Designing a nanobody against Eikenella ZapA

The target was the cell division protein ZapA from Eikenella, or possibly one domain of it, and the binder was a nanobody. Every structure and binding effect here was inferred by computation, not observed.

Target sequence: MDSIDIFIDSYLDISFRAMTREGITDDDCDNLINSLSVVKGEYQDKDCIPKKLVNVFIDMLLYLWHCLEQQENIYNNIEQANKLKYLVNQLQYIASSMTAS

Starting nanobody: QVQLVESGGGLVQTGDSLRLSCAASGRTFSIVHMGWFRQAPGKERELVAAIMISSGKLYYADFAKGRFTISRDNAKNMLYLRMSSLKPEDTAVYYCAAFSFISSPDFIGWIAYWGQGTQVTVSS

Co-folded model of the target and the binder:
Amino acid sequence: MDSIDIFIDSYLDISFRAMTREGITDDDCDNLINSLSVVKGEYQDKDCIPKKLVNVFIDMLLYLWHCLEQQENIYNNIEQANKLKYLVNQLQYIASSMTAS
Amino acid sequence: QVQLVESGGGLVQTGDSLRLSCAASGRTFSIVHMGWFRQAPGKERELVAAIMISSGKLYYADFAKGRFTISRDNAKNMLYLRMSSLKPEDTAVYYCAAFSFISSPDFIGWIAYWGQGTQVTVSS
């Protein structure tokens, strides 16, 4: 399983927990952040980024921001909202650092 | 788009078993999660069981654990819910749901597709 597939599986796992309303944990956040950091390390010396990774970047940050808004504004679950805010900020930072010249 | 059609509901007795089916058609390649929901009269729709398509990871609501089994036939795009030891409290309309990311000029985001539902009635 390549590093991008591991990252995508970690993201889908978090989206599943959001759908079931089980909630995400600090370990869930760390796993997703770390898996993207591994992908960054593999691609920092390359001329391009695979389309499947770009596709996930387009989807993931929008979806997780939506989940954050739901937790904060609909469910009033500030603990989950803060975890999602941290997660989105970390993923955005890593993704932008991979695409900056 | 995605179309979902449920079948297999009906009137059964307490203690009976029943198998619900959900046929998915259309642009099913984008579906990442599927599940069964139910709604009894005067109650909110509630999640019964769900499956993560990529890994096969399962979720069950507490009332379903040990009695219900969700499964999927990938080749046929079918989702199943096997219900056993049925109780009158399980009486509800059961809905198949699919969750997908959708991108179009008019909408970008996650979307849920719903079937029309199938009635399950459990008599005492």

Residues are numbered sequentially along each chain, without an antibody numbering scheme. The site on ZapA was mostly helical. Hydrophobic Leu12, Phe16 and Met19 lay among polar and charged residues, including Asp9, Asp13, Arg17 and, in a loop, Glu22. Asp59, Leu62 and Tyr63 formed another helical patch. Each step mutated the template, meaning the best nanobody so far, and was compared with it.

The first step, V32G/Y59S, gave a variant expected to bind far less tightly than the template. Val32 in CDR1 had rested against the target's Leu12, and Tyr59 in CDR2 had covered its Phe16, Thr20 and Glu22. The variant could not be placed reliably on ZapA. Both replacements removed much of a contacting side chain, which may have left too little surface to hold it.

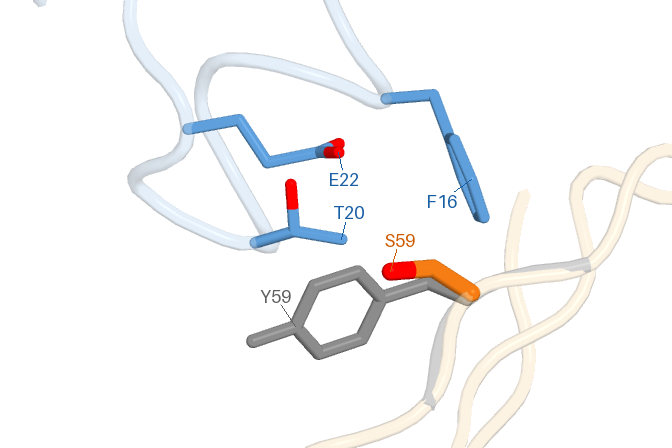
Y59S near the target's Phe16, Thr20 and Glu22, with the variant laid onto the earlier pose, the old side chain gray, the new one orange and target residues blue. In every panel, a dashed line is a polar contact in that particular model; the discussion ignores those that don't recur across predictions.

Predicted binding by the H33F/F99L variant resembled that of the template, which stayed in place. His33 in CDR1 had touched the target's Leu12, Phe16 and Met19 and hydrogen bonded to Ser15 and the Phe16 backbone. Phe33 kept only the packing against Leu12 and Phe16. In CDR3, Leu99 reached ZapA's Phe16 as well as Met19, which Phe99 had already touched. The pose shifted and the nanobody's Tyr59 gained a hydrogen bond to the target's Asp13, so gains and losses may have balanced.

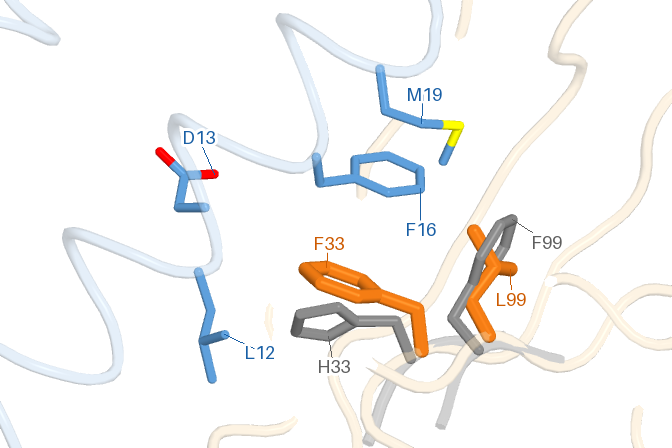
H33F/F99L near the target's Leu12, Asp13, Phe16 and Met19, with the old binder laid onto the new pose.

Next came H33N/A50P/L58I/G109N, and the predicted hold was much looser, with no dependable pose. His33 and Ala50 in CDR2 had both lain against the target's Phe16, while Leu58 had grazed it and Gly109 in CDR3 had grazed Leu62. Asparagine offers less packing surface than histidine, and proline can distort a strand, but neither was tested alone.

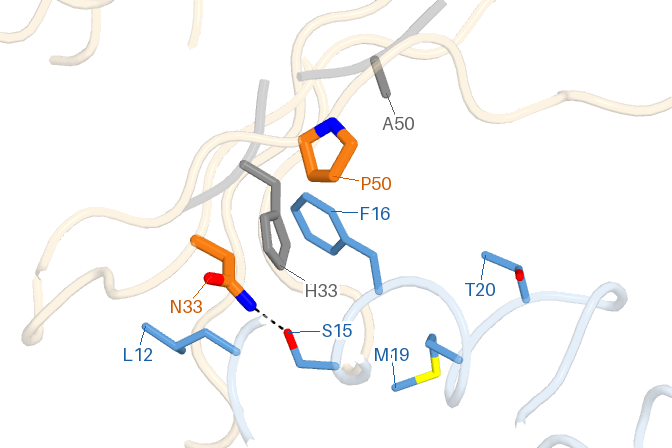
H33N/A50P near the target's Leu12, Ser15, Phe16 and Met19.

Upon V32W/F99Y, the complex was predicted to form far less readily. Val32 had met the target's Leu12 and Phe99 its Met19, and the new contacts could not be established. Tryptophan may have crowded the first spot, or tyrosine's hydroxyl may have sat poorly beside the nonpolar methionine.

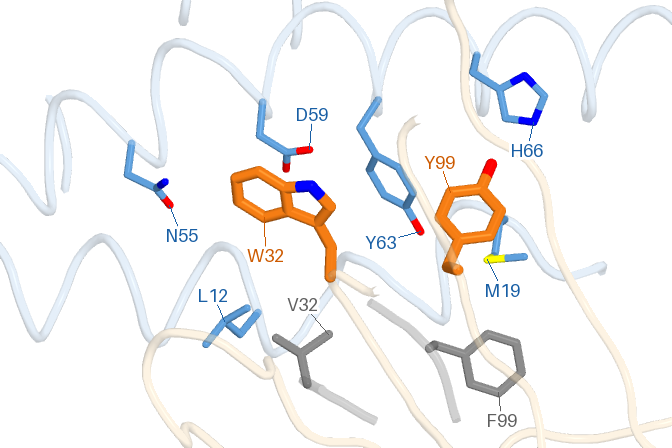
F99Y/V32W with the target's Leu12, Met19, Asp59 and Tyr63.

Modeling suggested that I51V/G109R greatly loosened binding, leaving no trustworthy pose. Ile51 in CDR2 had only brushed the target's Phe16, and Gly109 its Leu62, so direct contacts did not explain the loss. Glycine permits backbone shapes that other residues resist, and CDR3 may have needed that freedom.

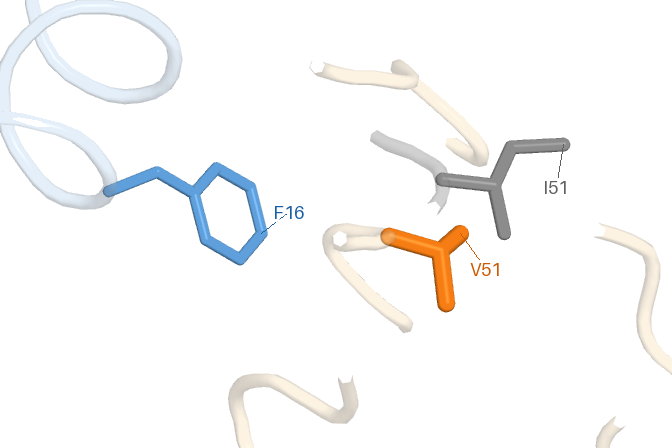
I51V beside the target's Phe16.

The S54L/L58V/Y59T/F99Y variant was expected to bind far less tightly, and its placement was uncertain. In CDR2, Ser54 had sat at the edge of the target's Asp9 and Leu12, and Leu58 at the edge of Phe16. The firmer contacts had been Tyr59's with Phe16, Thr20 and Glu22, and Phe99's with Met19. Losing the ring at 59 or adding a hydroxyl at 99 could each have hurt.

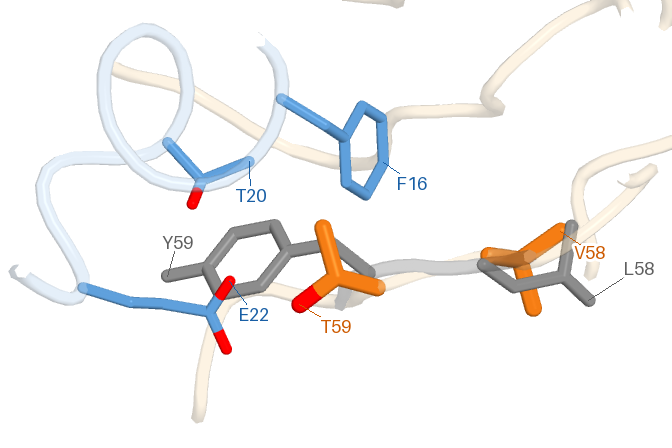
Y59T/L58V near the target's Phe16, Thr20 and Glu22, with the variant laid onto the earlier pose.

Computed binding by the S54I/G109I variant trailed the template's by a wide margin, and no convincing complex emerged. Ser54 had lightly met the target's Asp9 and Leu12, and Gly109 its Leu62. Such faint contacts explained little, though bulky, branched isoleucines may have strained loops built around small residues.

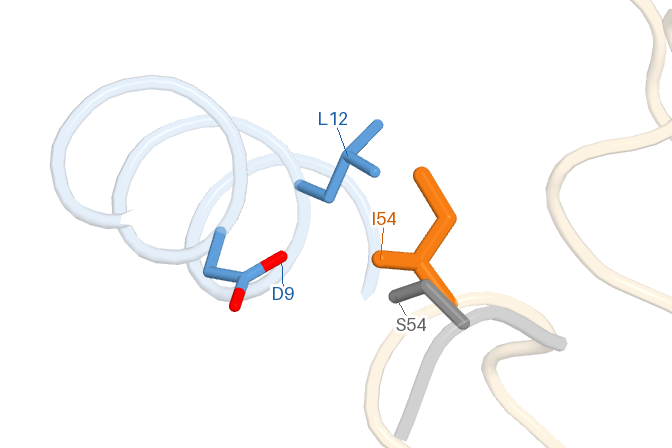
S54I near the target's Asp9 and Leu12, with the variant laid onto the earlier pose.

The next change was I51T/Y59E/F99Y/G109N, and the predicted grip was far looser, without a settled pose. Ile51 and Gly109 had been marginal at the interface, whereas Phe99 had pressed against the target's Met19 and Tyr59 against its Phe16, Thr20 and Glu22. Glutamate at 59 would have brought a negative charge toward Glu22, one plausible problem among several.

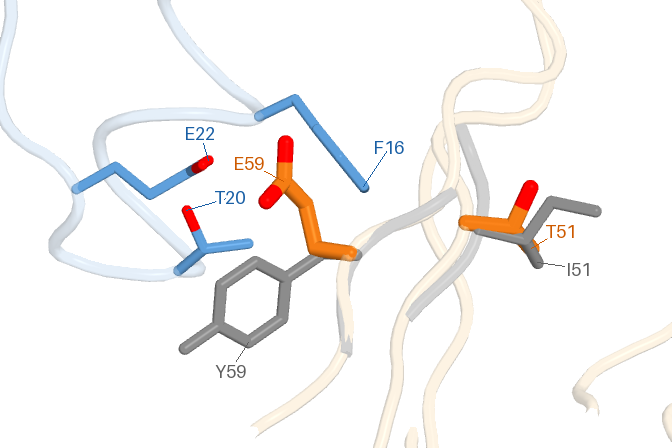
Y59E/I51T near the target's Phe16, Thr20 and Glu22, with the variant laid onto the earlier pose.

With V32I/H33S/M52I/G109Y, the complex was computed to form much less readily and had no reliable geometry. Val32, His33 and CDR2's Met52 had all touched the target's Leu12, with the latter two also meeting Phe16. Serine and branched isoleucine may have covered that patch poorly, while Gly109, beside the target's Leu62, acquired a large ring.

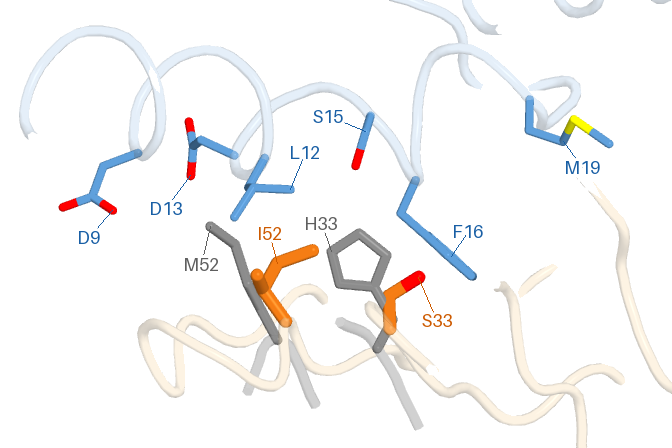
H33S/M52I near the target's Leu12, Asp13, Ser15 and Phe16.

The models indicated that H33L/Y59M/F101I/I108V sharply weakened binding, and gave no credible pose. His33 and Tyr59 had both contacted the target's Phe16, while in CDR3 Phe101 had met its Asp59 and Ile108 its Leu62. The replacements were all hydrophobic, but they removed rings and shortened a side chain, suggesting that shape mattered as well as greasiness.

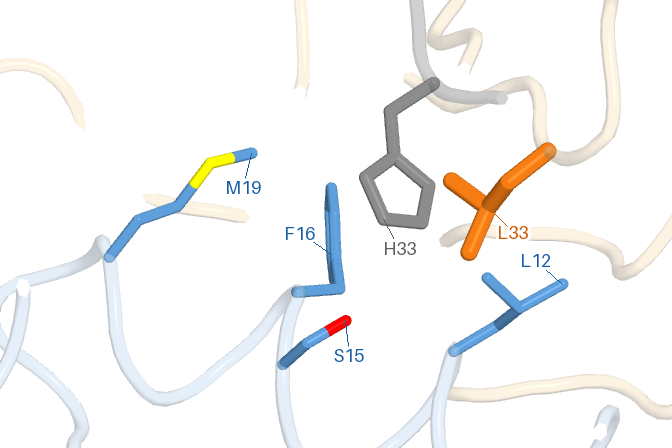
H33L near the target's Leu12, Ser15, Phe16 and Met19.

The H33F/A50R variant was predicted to bind far more tightly, and it became the template. Ala50 had simply touched the target's Phe16. Arg50 kept that contact and formed salt bridges to Asp13 and Glu22, despite the like charge of ZapA's Arg17 nearby. Phe33 gave up histidine's hydrogen bonds and lay against Asp13 and Phe16. As the pose shifted, the nanobody's Phe99 reached Phe16 and its Ser103 hydrogen bonded to the target's Asp59. H33F had brought no predicted gain alongside F99L, so arginine's pairing with the acids was an attractive explanation, although A50R was never tested alone.

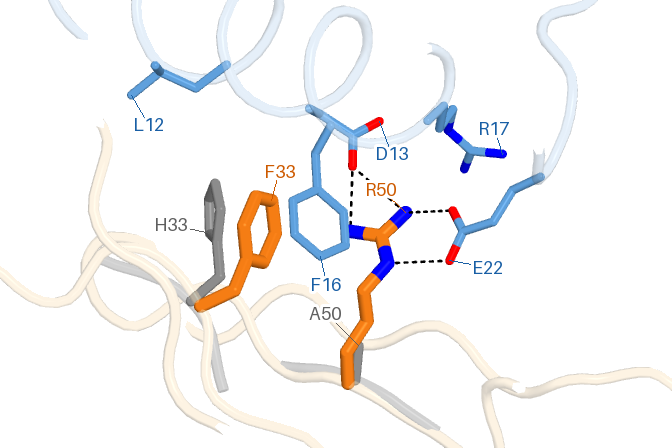
H33F/A50R with the target's Asp13, Phe16, Arg17 and Glu22, the old binder laid onto the new pose.

Predicted binding by the I102S/W110F variant surpassed that of the new template, and both CDR3 mutations were carried forward. Position 102 had no lasting target contact either way. Phe110 retained tryptophan's packing against the target's Ser15, Phe16, Met19 and Tyr63, but lost Leu12 and a hydrogen bond to Ser15. Meanwhile the nanobody's Phe33 moved from Asp13 to Leu12, and its Lys57 regained a salt bridge to Asp13 that the starting design had made. The smaller ring may have let its neighbors settle better, though the serine could also have contributed.

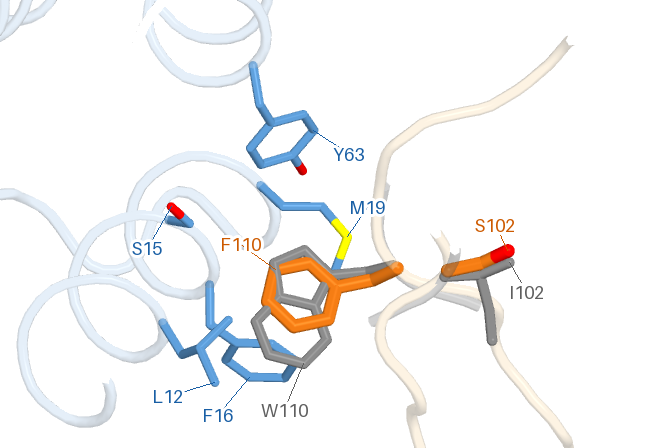
W110F/I102S with the target's Leu12, Ser15, Phe16, Met19 and Tyr63.

Then came F33I/M52Q/S103G/G109S, with a much looser predicted hold. Ile33 still touched the target's Leu12 and Phe16. Gln52 added hydrogen bonds to Asp9, which methionine had only leaned against, and Ser109 remained marginal beside Tyr63. However, Gly103 could not make serine's hydrogen bond to the target's Asp59, and the nanobody also lost Ser54's bond to Asp9 and Phe101's contact with Tyr63. The new polar contacts apparently did not make up for a weakened CDR3 edge.

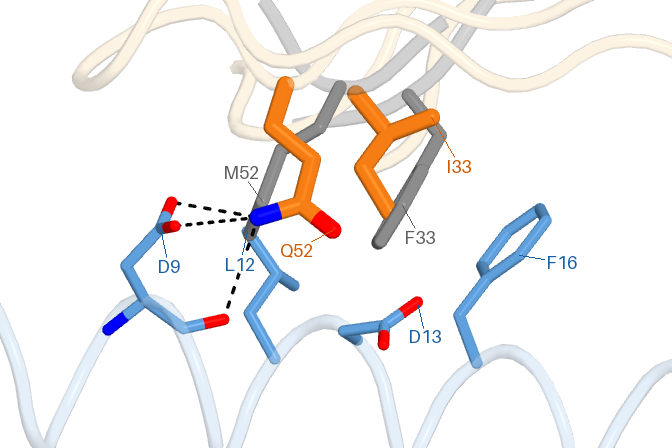
M52Q/F33I near the target's Asp9, Leu12, Asp13 and Phe16.

Upon R50E/F110I, the modeled complex formed far less readily and adopted a different pose. Glu50 left arginine's salt bridges behind and met the target's Met19 and His66. Ile110 abandoned Ser15, Phe16, Met19 and Tyr63 for Trp65 and His66. Repulsion from ZapA's Asp13 and Glu22 plausibly displaced the nanobody, though losing the ring at 110 may have shared the blame.

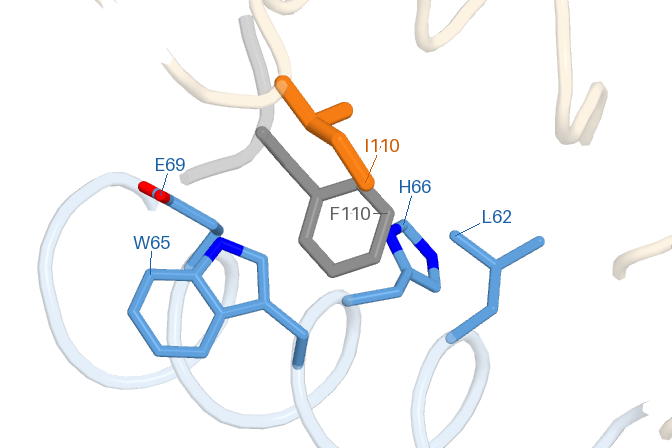
F110I with the target's Leu62, Trp65, His66 and Glu69, the old binder laid onto the new pose.

Modeling suggested that F33W/Y59E greatly loosened binding, with no pose to rely on. Phe33 had fitted against the target's Leu12 and Phe16, where tryptophan may have been too large. Tyr59 had rested on the target's Glu22, so glutamate again risked setting one acid against another.

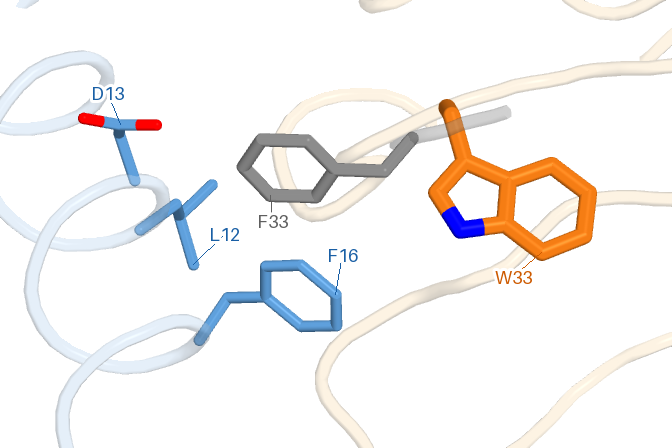
F33W near the target's Leu12, Asp13 and Phe16.

The F29D/V32D/F101W/S104T variant was expected to bind more tightly, and it replaced the template. Trp101 kept phenylalanine's contacts with the target's Leu12 and Tyr63 and extended to Tyr11. Position 29 in CDR1 and position 104 in CDR3 had no persistent target contact before or after, and Asp32 only skimmed Leu12, as valine had in this pose. The broader ring was the most visible source of the gain, but the mutations were not separated.

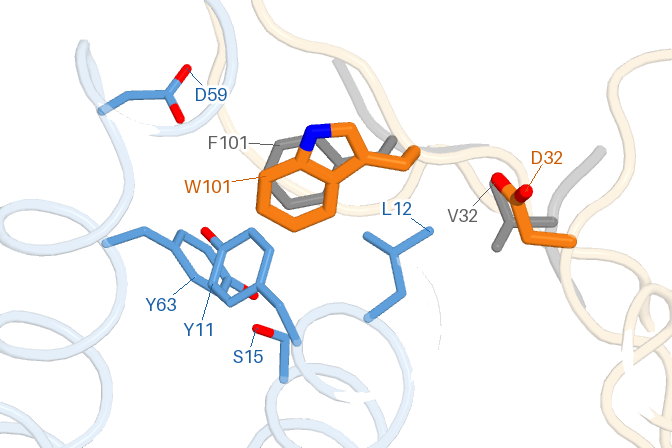
F101W/V32D with the target's Tyr11, Leu12, Asp59 and Tyr63.

Computed binding by the R50A/M52R/F99L/W101F variant fell far behind the template's. Ala50 still touched the target's Phe16 but lost the salt bridges to Asp13 and Glu22, and Phe101 kept Tyr63 while losing Tyr11 and Leu12. Leu99 preserved the contacts with Phe16 and Met19. Arg52 made a salt bridge to the target's Asp9, where methionine had only packed, but a positive charge there seemingly could not offset the losses.

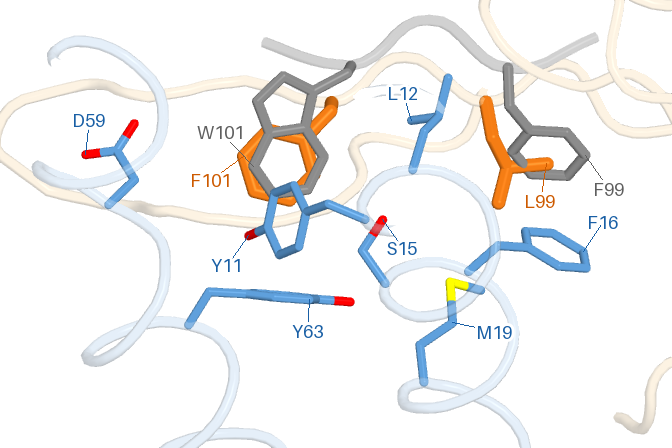
W101F/F99L with the target's Tyr11, Leu12, Phe16, Met19 and Tyr63.

The best design overall therefore carried F29D/V32D/H33F/A50R/F101W/I102S/S104T/W110F. It had a confidently modeled interface and was predicted to bind far more tightly than the start.

Final nanobody: QVQLVESGGGLVQTGDSLRLSCAASGRTDSIDFMGWFRQAPGKERELVARIMISSGKLYYADFAKGRFTISRDNAKNMLYLRMSSLKPEDTAVYYCAAFSWSSTPDFIGFIAYWGQGTQVTVSS

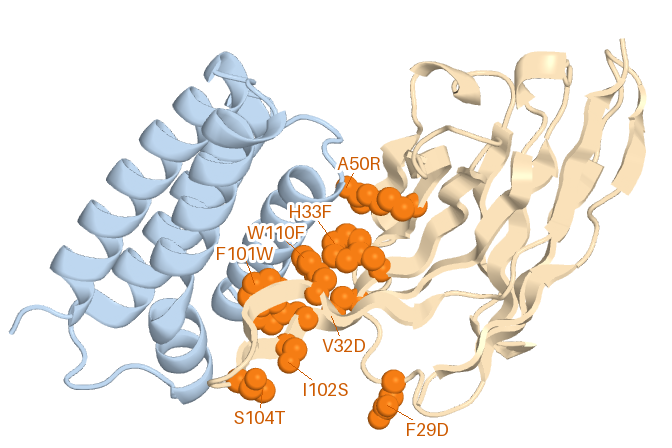
The whole final complex, with ZapA pale blue, the nanobody pale orange and the side chains that differ from the start as orange spheres.

For this target, the predictions favored aromatic packing bordered by positive charge. Phenylalanines at nanobody positions 33, 99 and 110 covered ZapA's Leu12, Phe16 and Met19, and tryptophan at 101 spanned its Tyr11, Leu12 and Tyr63, with Ile108 also against Tyr63. Arg50 bridged the target's Asp13 and Glu22, supported by Lys57 at Asp13 and Tyr59 at Glu22. Small hydroxyl side chains at 54 and 103 hydrogen bonded to the target's Asp9 and Asp59.

The predictions argued against acids at nanobody positions 50 or 59, against giving up Tyr59 or Gly109, and against tyrosine at 99. They also suggested matching ring size to position, with tryptophan favored at 101 but phenylalanine at 33 and 110. Because every step combined mutations, these preferences remain inferences from groups of changes.